# Tuning an antibody against the KH domain of Era

The target was the KH type-2 domain of GTPase Era from Xanthomonas oryzae pv. oryzae.

Target sequence: VREQLMRQLGEELPYATTVEIERFAEDGALLRIGAVIWVEREGQKAIVIGKGGTRLKEIGGKARLQMERLFGAKVFLETWVRVRE

Starting antibody Fv, with heavy (H:) and light (L:) chains each numbered sequentially and target residues left unprefixed: VH: QVQLLESGGKLVKPGGSLRLSCAASGFTFSRYPMIWIRQAPGKGLEWISYIDDDGSITIYADSLMGRFTISRDNAKNSLYLQMNSLRTEDTAVYYCARPGGPGDWGGNINAPLDHWGQGTLVTVSS VL: DIVMTQSPLSLPVTPGEPASISCRSSQSLEDDYDRDYLEWYLQKPGQSPQLLIYLLDIRFSGVPDRFSGSGSGTDFTLKISRVEAEDAGVYYCMQNLIFPRTFGGGTKVEIK

Structure prediction before any mutation:
């Protein structure tokens, strides 16, 4: 399950990044999933987030729909972009 | 428990400057972006500025006309708003707010404002 | 900028009765992935605002289930199924689709 979630989110990213699932919980009929997108440099962070957060919304939205199809359940997907040290 | 506490609001003459602070505690401040929102007396809420978790991205409402600067010091768990060339229209209660979700896992630019400070009153008057 | 328009401006409600608040946006808040970026906040008298609902219909942690959000596109509704005295205050919708984030003008809920 965790591996499938990381693959779905990773497929939406523009280049090689590391994805970690830090939260997976049921809240009634909703699946709440929290993921960290690790990038190597601050410039990559800005690209993944995009102007006004629009790229991050797009990445999360695509991944969420695929996760909903995979699990047959409504999904709330939270994503954070962090720079690796 | 998450706490946000604004300070620095006072009476200032038009054209003056003032720096607001927001002290954060009870969460990992450096994992959250921060937002300033203001509310003129008897009026609604106005978003005014955003700063991301490491300070590298800032966004301002056009209505500020470049007069305000948002900044943060993650070592001091503090958010700031430097206000210059103040006008009577800037009279408001100023709130800091945290875009985040449940738990202390962090926030992002698209998260809802899950915690707000108590506000600090700025009055700009002759 | 996206203009958010709320109605009614004032809403007197008898305790135990339902309440319904409308919010309209000047453009769609829906992204290409069937999400509506609409949030609801409550400002109780003398307090700062507090988050009630985000992403249209997701209740924030600790918010009672008598609060529900609905709508799509440009038309949104907050419902309180049985109003309690503690629900008095000004309710604001906010769009979180694009910058600047913009709020509705507020709806004052008064307990009769």

All structures and effects below are a structural model's predictions, plausible but untested by experiment.

## CDR-H3 and the neighboring light-chain loops

The first variant, H:G107F in CDR-H3, was predicted to impair binding severely. The glycine had only grazed W80 on a target strand, and with phenylalanine the model could not place the antibody reliably. The loop may have lacked room for a ring, or needed a backbone shape that glycine adopts easily. The starting design remained the running best.

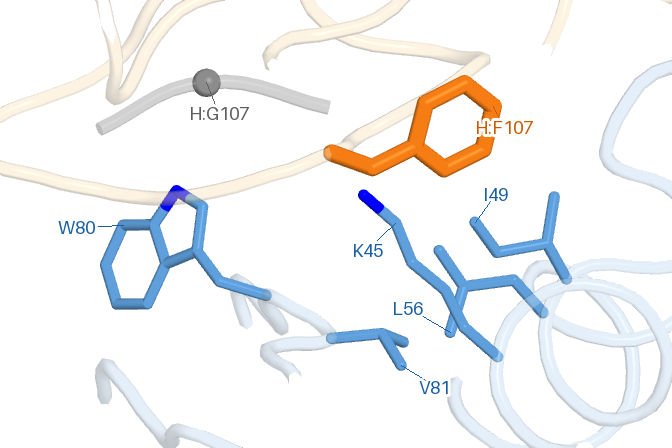
H:G107F, laid onto the earlier design's pose near K45, I49, L56, W80 and V81, with the old side chain gray, the new one orange and target residues blue. In every panel, a dashed line is a polar contact in that particular model; the text follows the consensus of the predictions, so the two can differ.

Pairing H:I109E in CDR-H3 with L:Y33F in CDR-L1 lowered predicted affinity, and neither change was kept. H:I109 had rested against the target's G52–G53 loop. L:Y33 had lain along helical residues E58, G61, K62 and L65, with a backbone hydrogen bond to R64. The variant gave no trustworthy pose, so either a charge in a nonpolar contact or the missing tyrosine hydroxyl could have been responsible.

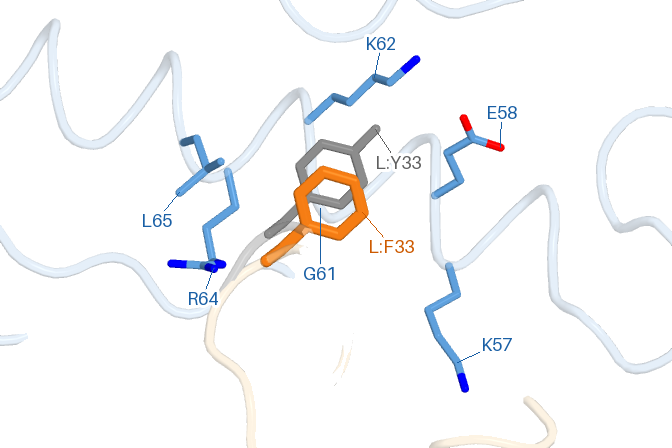
L:Y33F beside target residues K57, E58, G61, K62, R64 and L65.

H:A111S in CDR-H3 together with L:L97I in CDR-L3 was computed to be favorable, and this variant became the running best. Neither alanine nor serine at H:111 touched the target consistently, and isoleucine at L:97 kept the leucine's backbone hydrogen bond to K57. These contacts did not explain the gain, and neither change was tested alone.

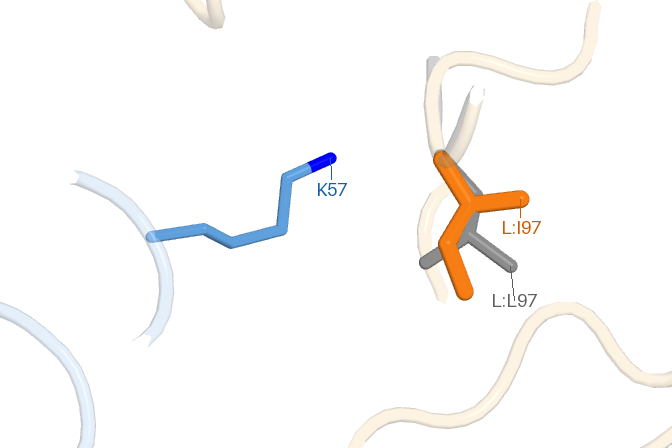
L:L97I next to target residue K57.

H:N110L in CDR-H3 left predicted affinity essentially unchanged and was not adopted. The asparagine had hydrogen-bonded to the G53 backbone and leaned on K57, whereas leucine made nonpolar contact with L56 and K57. Elsewhere, H:I57 left I49, H:P102 left R32, and L:N96 lost its backbone hydrogen bond to K57. The new packing may have roughly offset these losses.

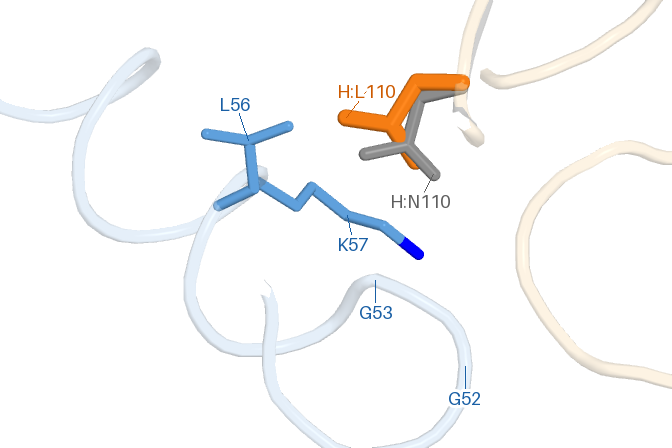
H:N110L among target residues G52, G53, L56 and K57.

A variant with H:P102Y and H:I109L, both in CDR-H3, underperformed in silico and was dropped. Tyrosine reached R23 as well as the proline's partner R32, and H:N108 gained packing against T79. However, where H:I109 had by then covered I49, G52 and G53, leucine missed G52, and H:N110 lost its hydrogen bond to G53. A poorer fit on the glycine loop was one possible cause, and the loss of proline's rigidity another.

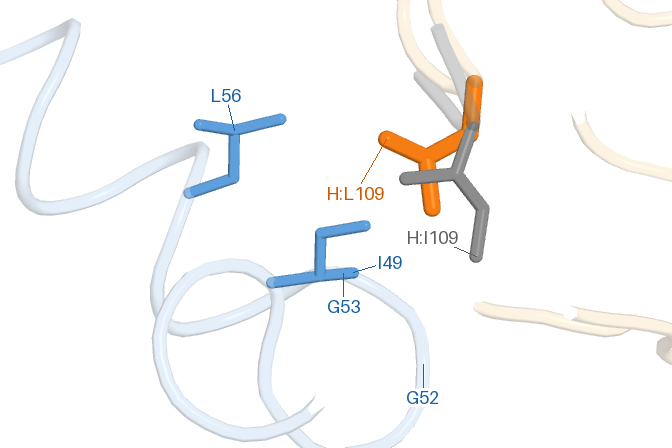
H:I109L with target residues I49, G52, G53 and L56.

Combining H:G106A in CDR-H3 with L:I97D in CDR-L3 was predicted to impair binding, so the running best stood. Alanine touched W80 but lacked the glycine's backbone hydrogen bond to it. The aspartate preserved the backbone bond to K57 and added a salt bridge with that lysine. An attractive new charge pair was therefore not enough to make this combination favorable.

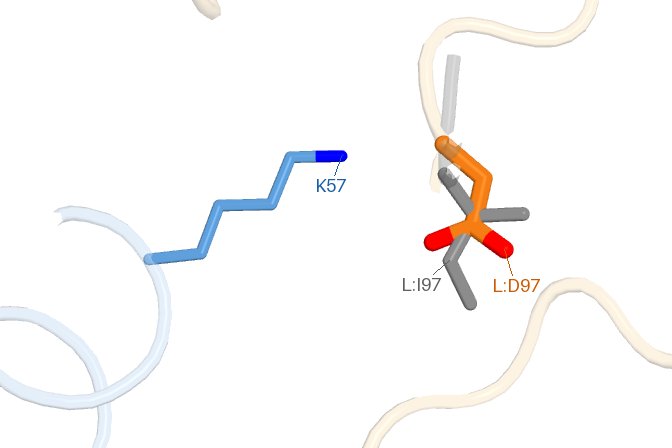
L:I97D beside target residue K57.

With H:I109T alone, predicted affinity fell sharply, and the change was discarded. The isoleucine's contacts with I49, G52 and G53 gave way to an uncertain pose. Threonine is branched like isoleucine but shorter and polar. Glycines leave backbone exposed for a side chain to lie against, and this patch probably needed isoleucine's particular nonpolar shape, consistent with the glutamate and leucine variants.

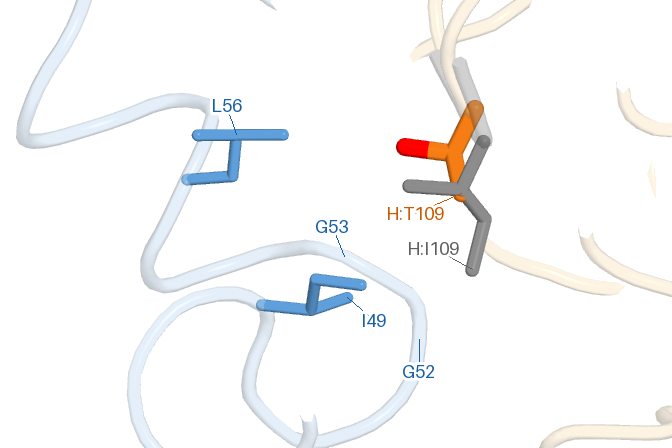
H:I109T near target residues I49, G52, G53 and L56.

## CDR-H2 and CDR-H1 at K45 and R82

H:D53Q in CDR-H2 was computed to be strongly unfavorable and was set aside. The aspartate had formed a salt bridge with helical K45, alongside H:D52 and H:D54. Neutral glutamine found no lasting partner, and H:I109 lost its contact with I49. The neighboring acids apparently could not substitute for a carboxylate at this position.

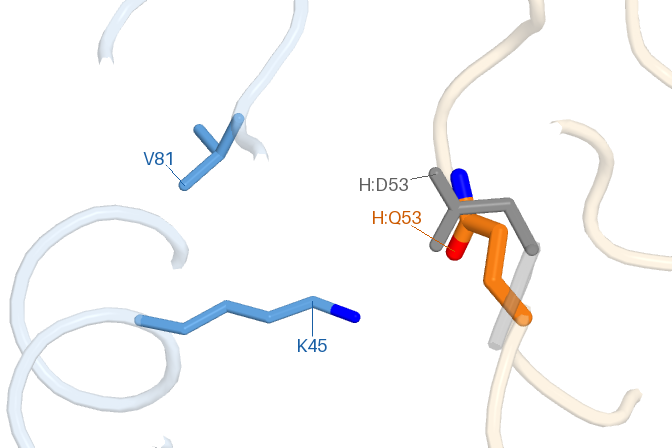
H:D53Q near target residues K45 and V81.

Predicted affinity was lower with H:R31Y in CDR-H1, so the arginine stayed. It had lain against R82 despite their shared positive charge. Tyrosine maintained that contact without the repulsion, but H:P102 came away from R32. Arginines can stack through their flat guanidinium groups, so the original pairing may have been less costly than it looked.

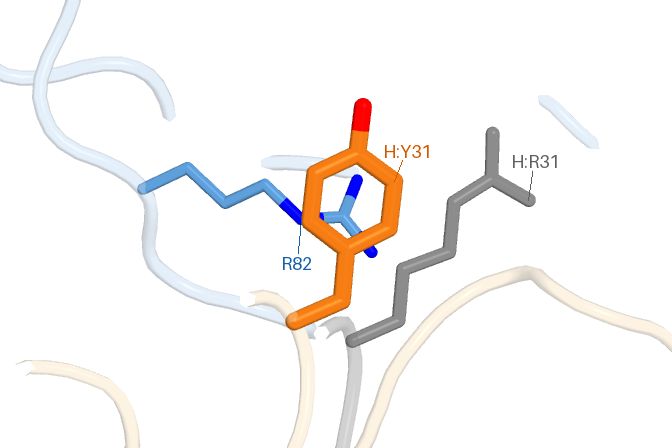
H:R31Y against target residue R82.

## Around K57, R64 and the target strands

L:Y37W in CDR-L1 was predicted to improve binding and was carried into the running best. Both rings lay against K57, and in the variant L:R35 gained a hydrogen bond to the K57 backbone. The larger indole plausibly covered more of the lysine's aliphatic stem, and aromatic faces also interact well with positive charge.

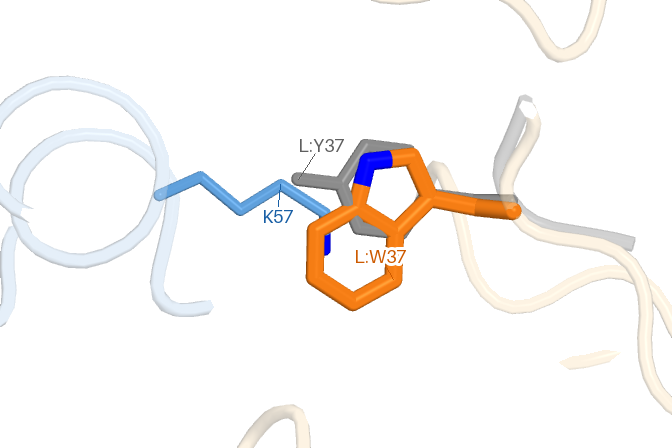
L:Y37W against target residue K57.

The variant carrying H:G103D in CDR-H3 and L:R35Q in CDR-L1 outperformed the running best in silico and replaced it. Where glycine had made no stable contact, aspartate lay against R23 and formed a salt bridge with it, though it also sat near the like-charged E78 and H:W105 lost its contact with R23. Glutamine gave up the arginine's hydrogen bond to K57 but still touched R64, without opposing its charge. Both changes made electrostatic sense, and their contributions could not be separated.

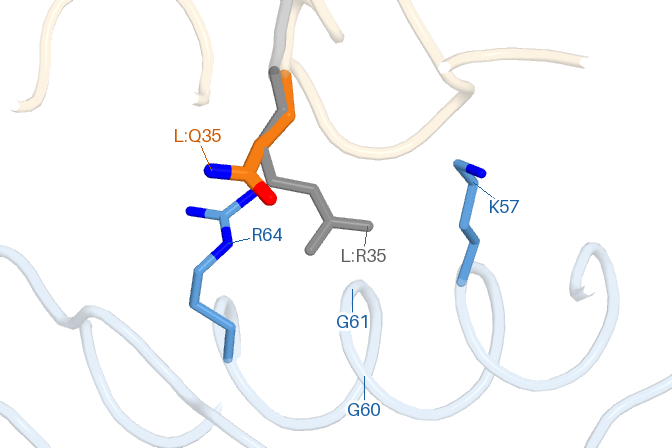
L:R35Q with target residues K57, G60, G61 and R64.

L:E30L in CDR-L1 plus L:D57S in CDR-L2 was computed to be about neutral, and the pair was not retained. Neither position engaged the target steadily before or after. L:D57 had formed a salt bridge with K74 in the starting design, but that was already absent from the running best, so there was probably little to lose.

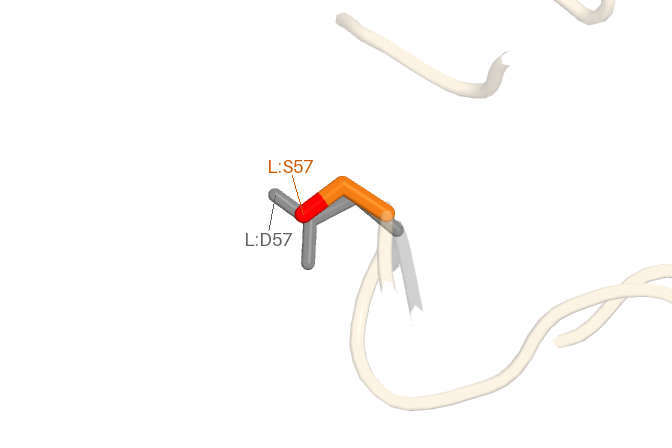
L:D57S, with no target residue close enough to be drawn.

H:G106W in CDR-H3 with L:D34Q in CDR-L1 gave lower predicted affinity and went no further. Tryptophan spread across E78, T79 and W80, but the glycine's backbone hydrogen bond to W80 disappeared. So did the backbone bond from H:W105 to R82 and the contact of H:R31 with R82. L:34 stayed marginal, brushing R64 as aspartate and also L65 as glutamine. The bulky ring may have disturbed the loop's pairing with the strand, though it was not tested alone.

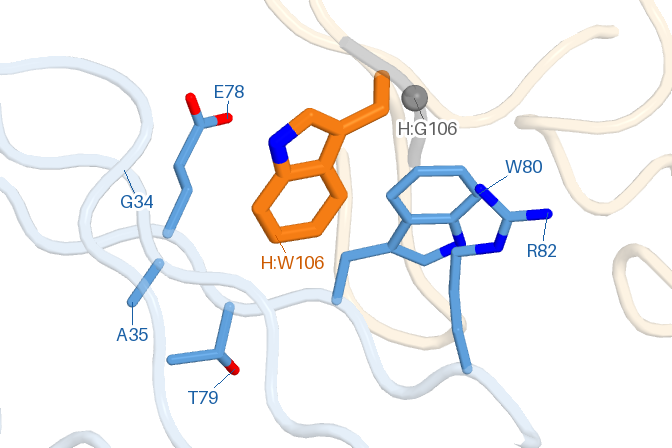
H:G106W among target residues G34, A35, E78, T79, W80 and R82.

Making L:F99Y and L:R101L together in CDR-L3 had no clear effect on predicted binding, and the running best was unchanged. Tyrosine sat on G52 as phenylalanine had. Leucine removed a positive charge near K57 but made no persistent contact of its own. That repulsion may have been weak, unless the two changes cancelled.

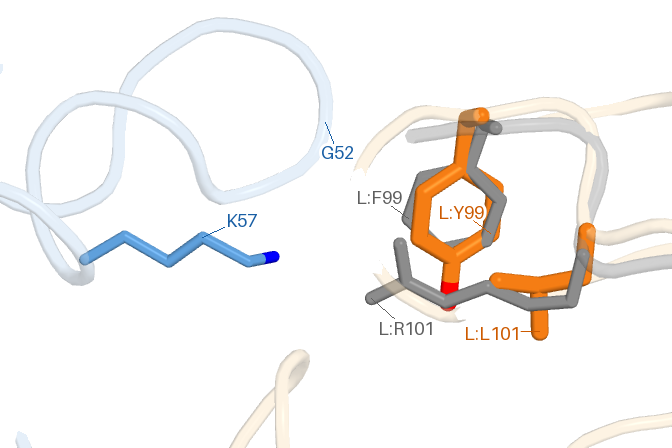
L:F99Y and L:R101L with target residues G52 and K57.

H:D103Y with H:G106A, both in CDR-H3, was computed to be unfavorable and was not taken forward. Tyrosine traded the R23 salt bridge for broad contact with R23, R32, I33, G34, F76, E78 and W80, and hydrogen-bonded to the I33 backbone. H:P102 reached F76 and H:W105 regained R23. This time alanine touched W80 and kept the backbone bond to it, but H:W105 lost its hydrogen bond to R82 and H:R31 its contact there. The added surface apparently did not repay the lost interactions.

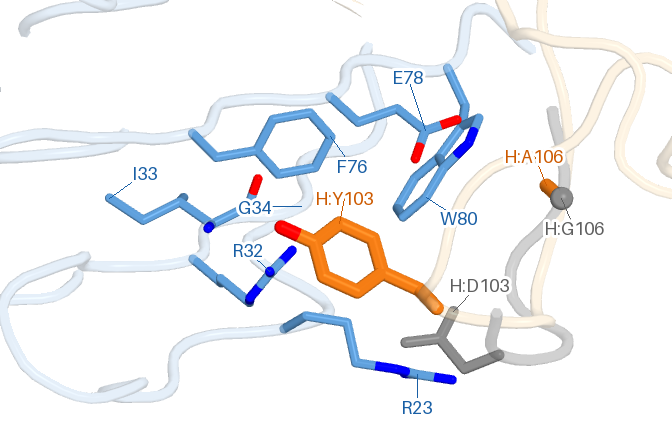
H:D103Y and H:G106A with target residues R23, R32, I33, G34, F76, E78 and W80.

## CDR-H2 between E42 and K45

H:D54P in CDR-H2 underperformed in silico, and the aspartate was retained. It had formed a salt bridge with K45 while lying close to the acidic E42. Proline touched E42 without that repulsion, and H:N110 gained packing on G53, but both H:54 and H:D52 lost their bridges to K45. The hydrogen bond from H:W105 to R82 and the contact of H:I109 with I49 also went. Proline probably reshaped the loop as well as removing a useful charge.

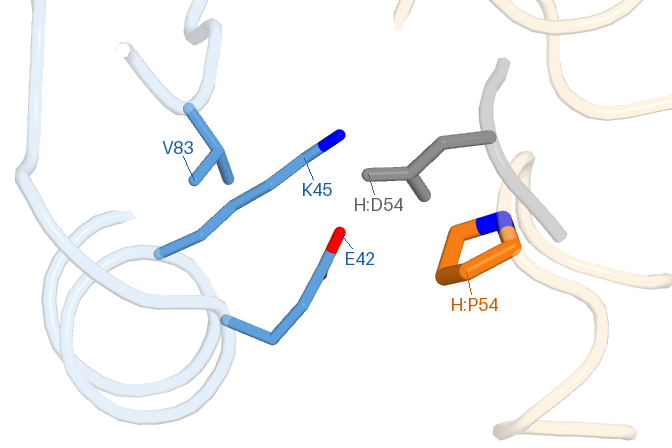
H:D54P near target residues E42, K45 and V83.

## The resulting complex

The best design carried H:G103D, H:A111S, L:R35Q, L:Y37W and L:L97I. Its predicted affinity was much higher than that of the start, and its interface was modelled with confidence.

Final sequence: VH: QVQLLESGGKLVKPGGSLRLSCAASGFTFSRYPMIWIRQAPGKGLEWISYIDDDGSITIYADSLMGRFTISRDNAKNSLYLQMNSLRTEDTAVYYCARPGGPDDWGGNINSPLDHWGQGTLVTVSS VL: DIVMTQSPLSLPVTPGEPASISCRSSQSLEDDYDQDWLEWYLQKPGQSPQLLIYLLDIRFSGVPDRFSGSGSGTDFTLKISRVEAEDAGVYYCMQNIIFPRTFGGGTKVEIK

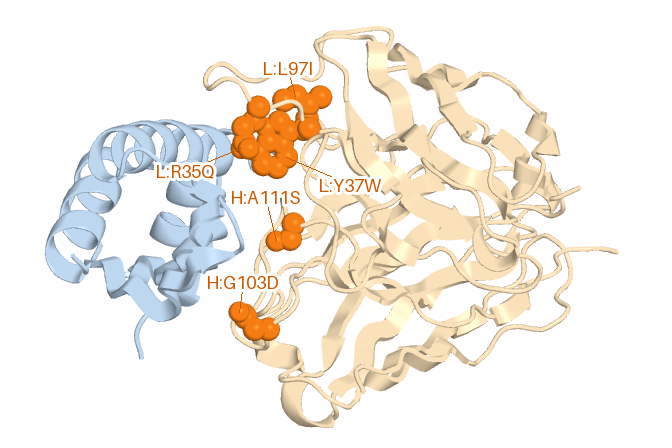
The whole final complex, with the target pale blue, the binder pale orange and side chains that differ from the start as orange spheres.

## What the predictions favored on this target

The predictions favored acids facing the target's basic residues: H:D52, H:D53 and H:D54 around K45, and H:D103 at R23. They favored tryptophan at L:37 against K57, while neutral L:Q35 beside R64 and L:I97 at K57 each arrived as half of a favorable pair.

In CDR-H3, they favored isoleucine at H:109 over I49 and the glycine loop, and glycines at H:106 and H:107, with backbone hydrogen bonds from H:W105 and H:G106 to R82 and W80. H:N108 held the T79 backbone, and H:110 tolerated asparagine or leucine. L:Y33 lay along the helix, L:Y54, L:L55 and L:I58 covered F76, and an aromatic ring at L:99 met G52, though none of these light-chain contacts was probed alone.

The predictions argued against bulk at H:106 or H:107, polar residues at H:109, loss of the CDR-H2 acids and tyrosine in place of H:R31. Extra packing or relief of a like-charge pairing generally did not pay when it cost established salt bridges or backbone hydrogen bonds to the strand.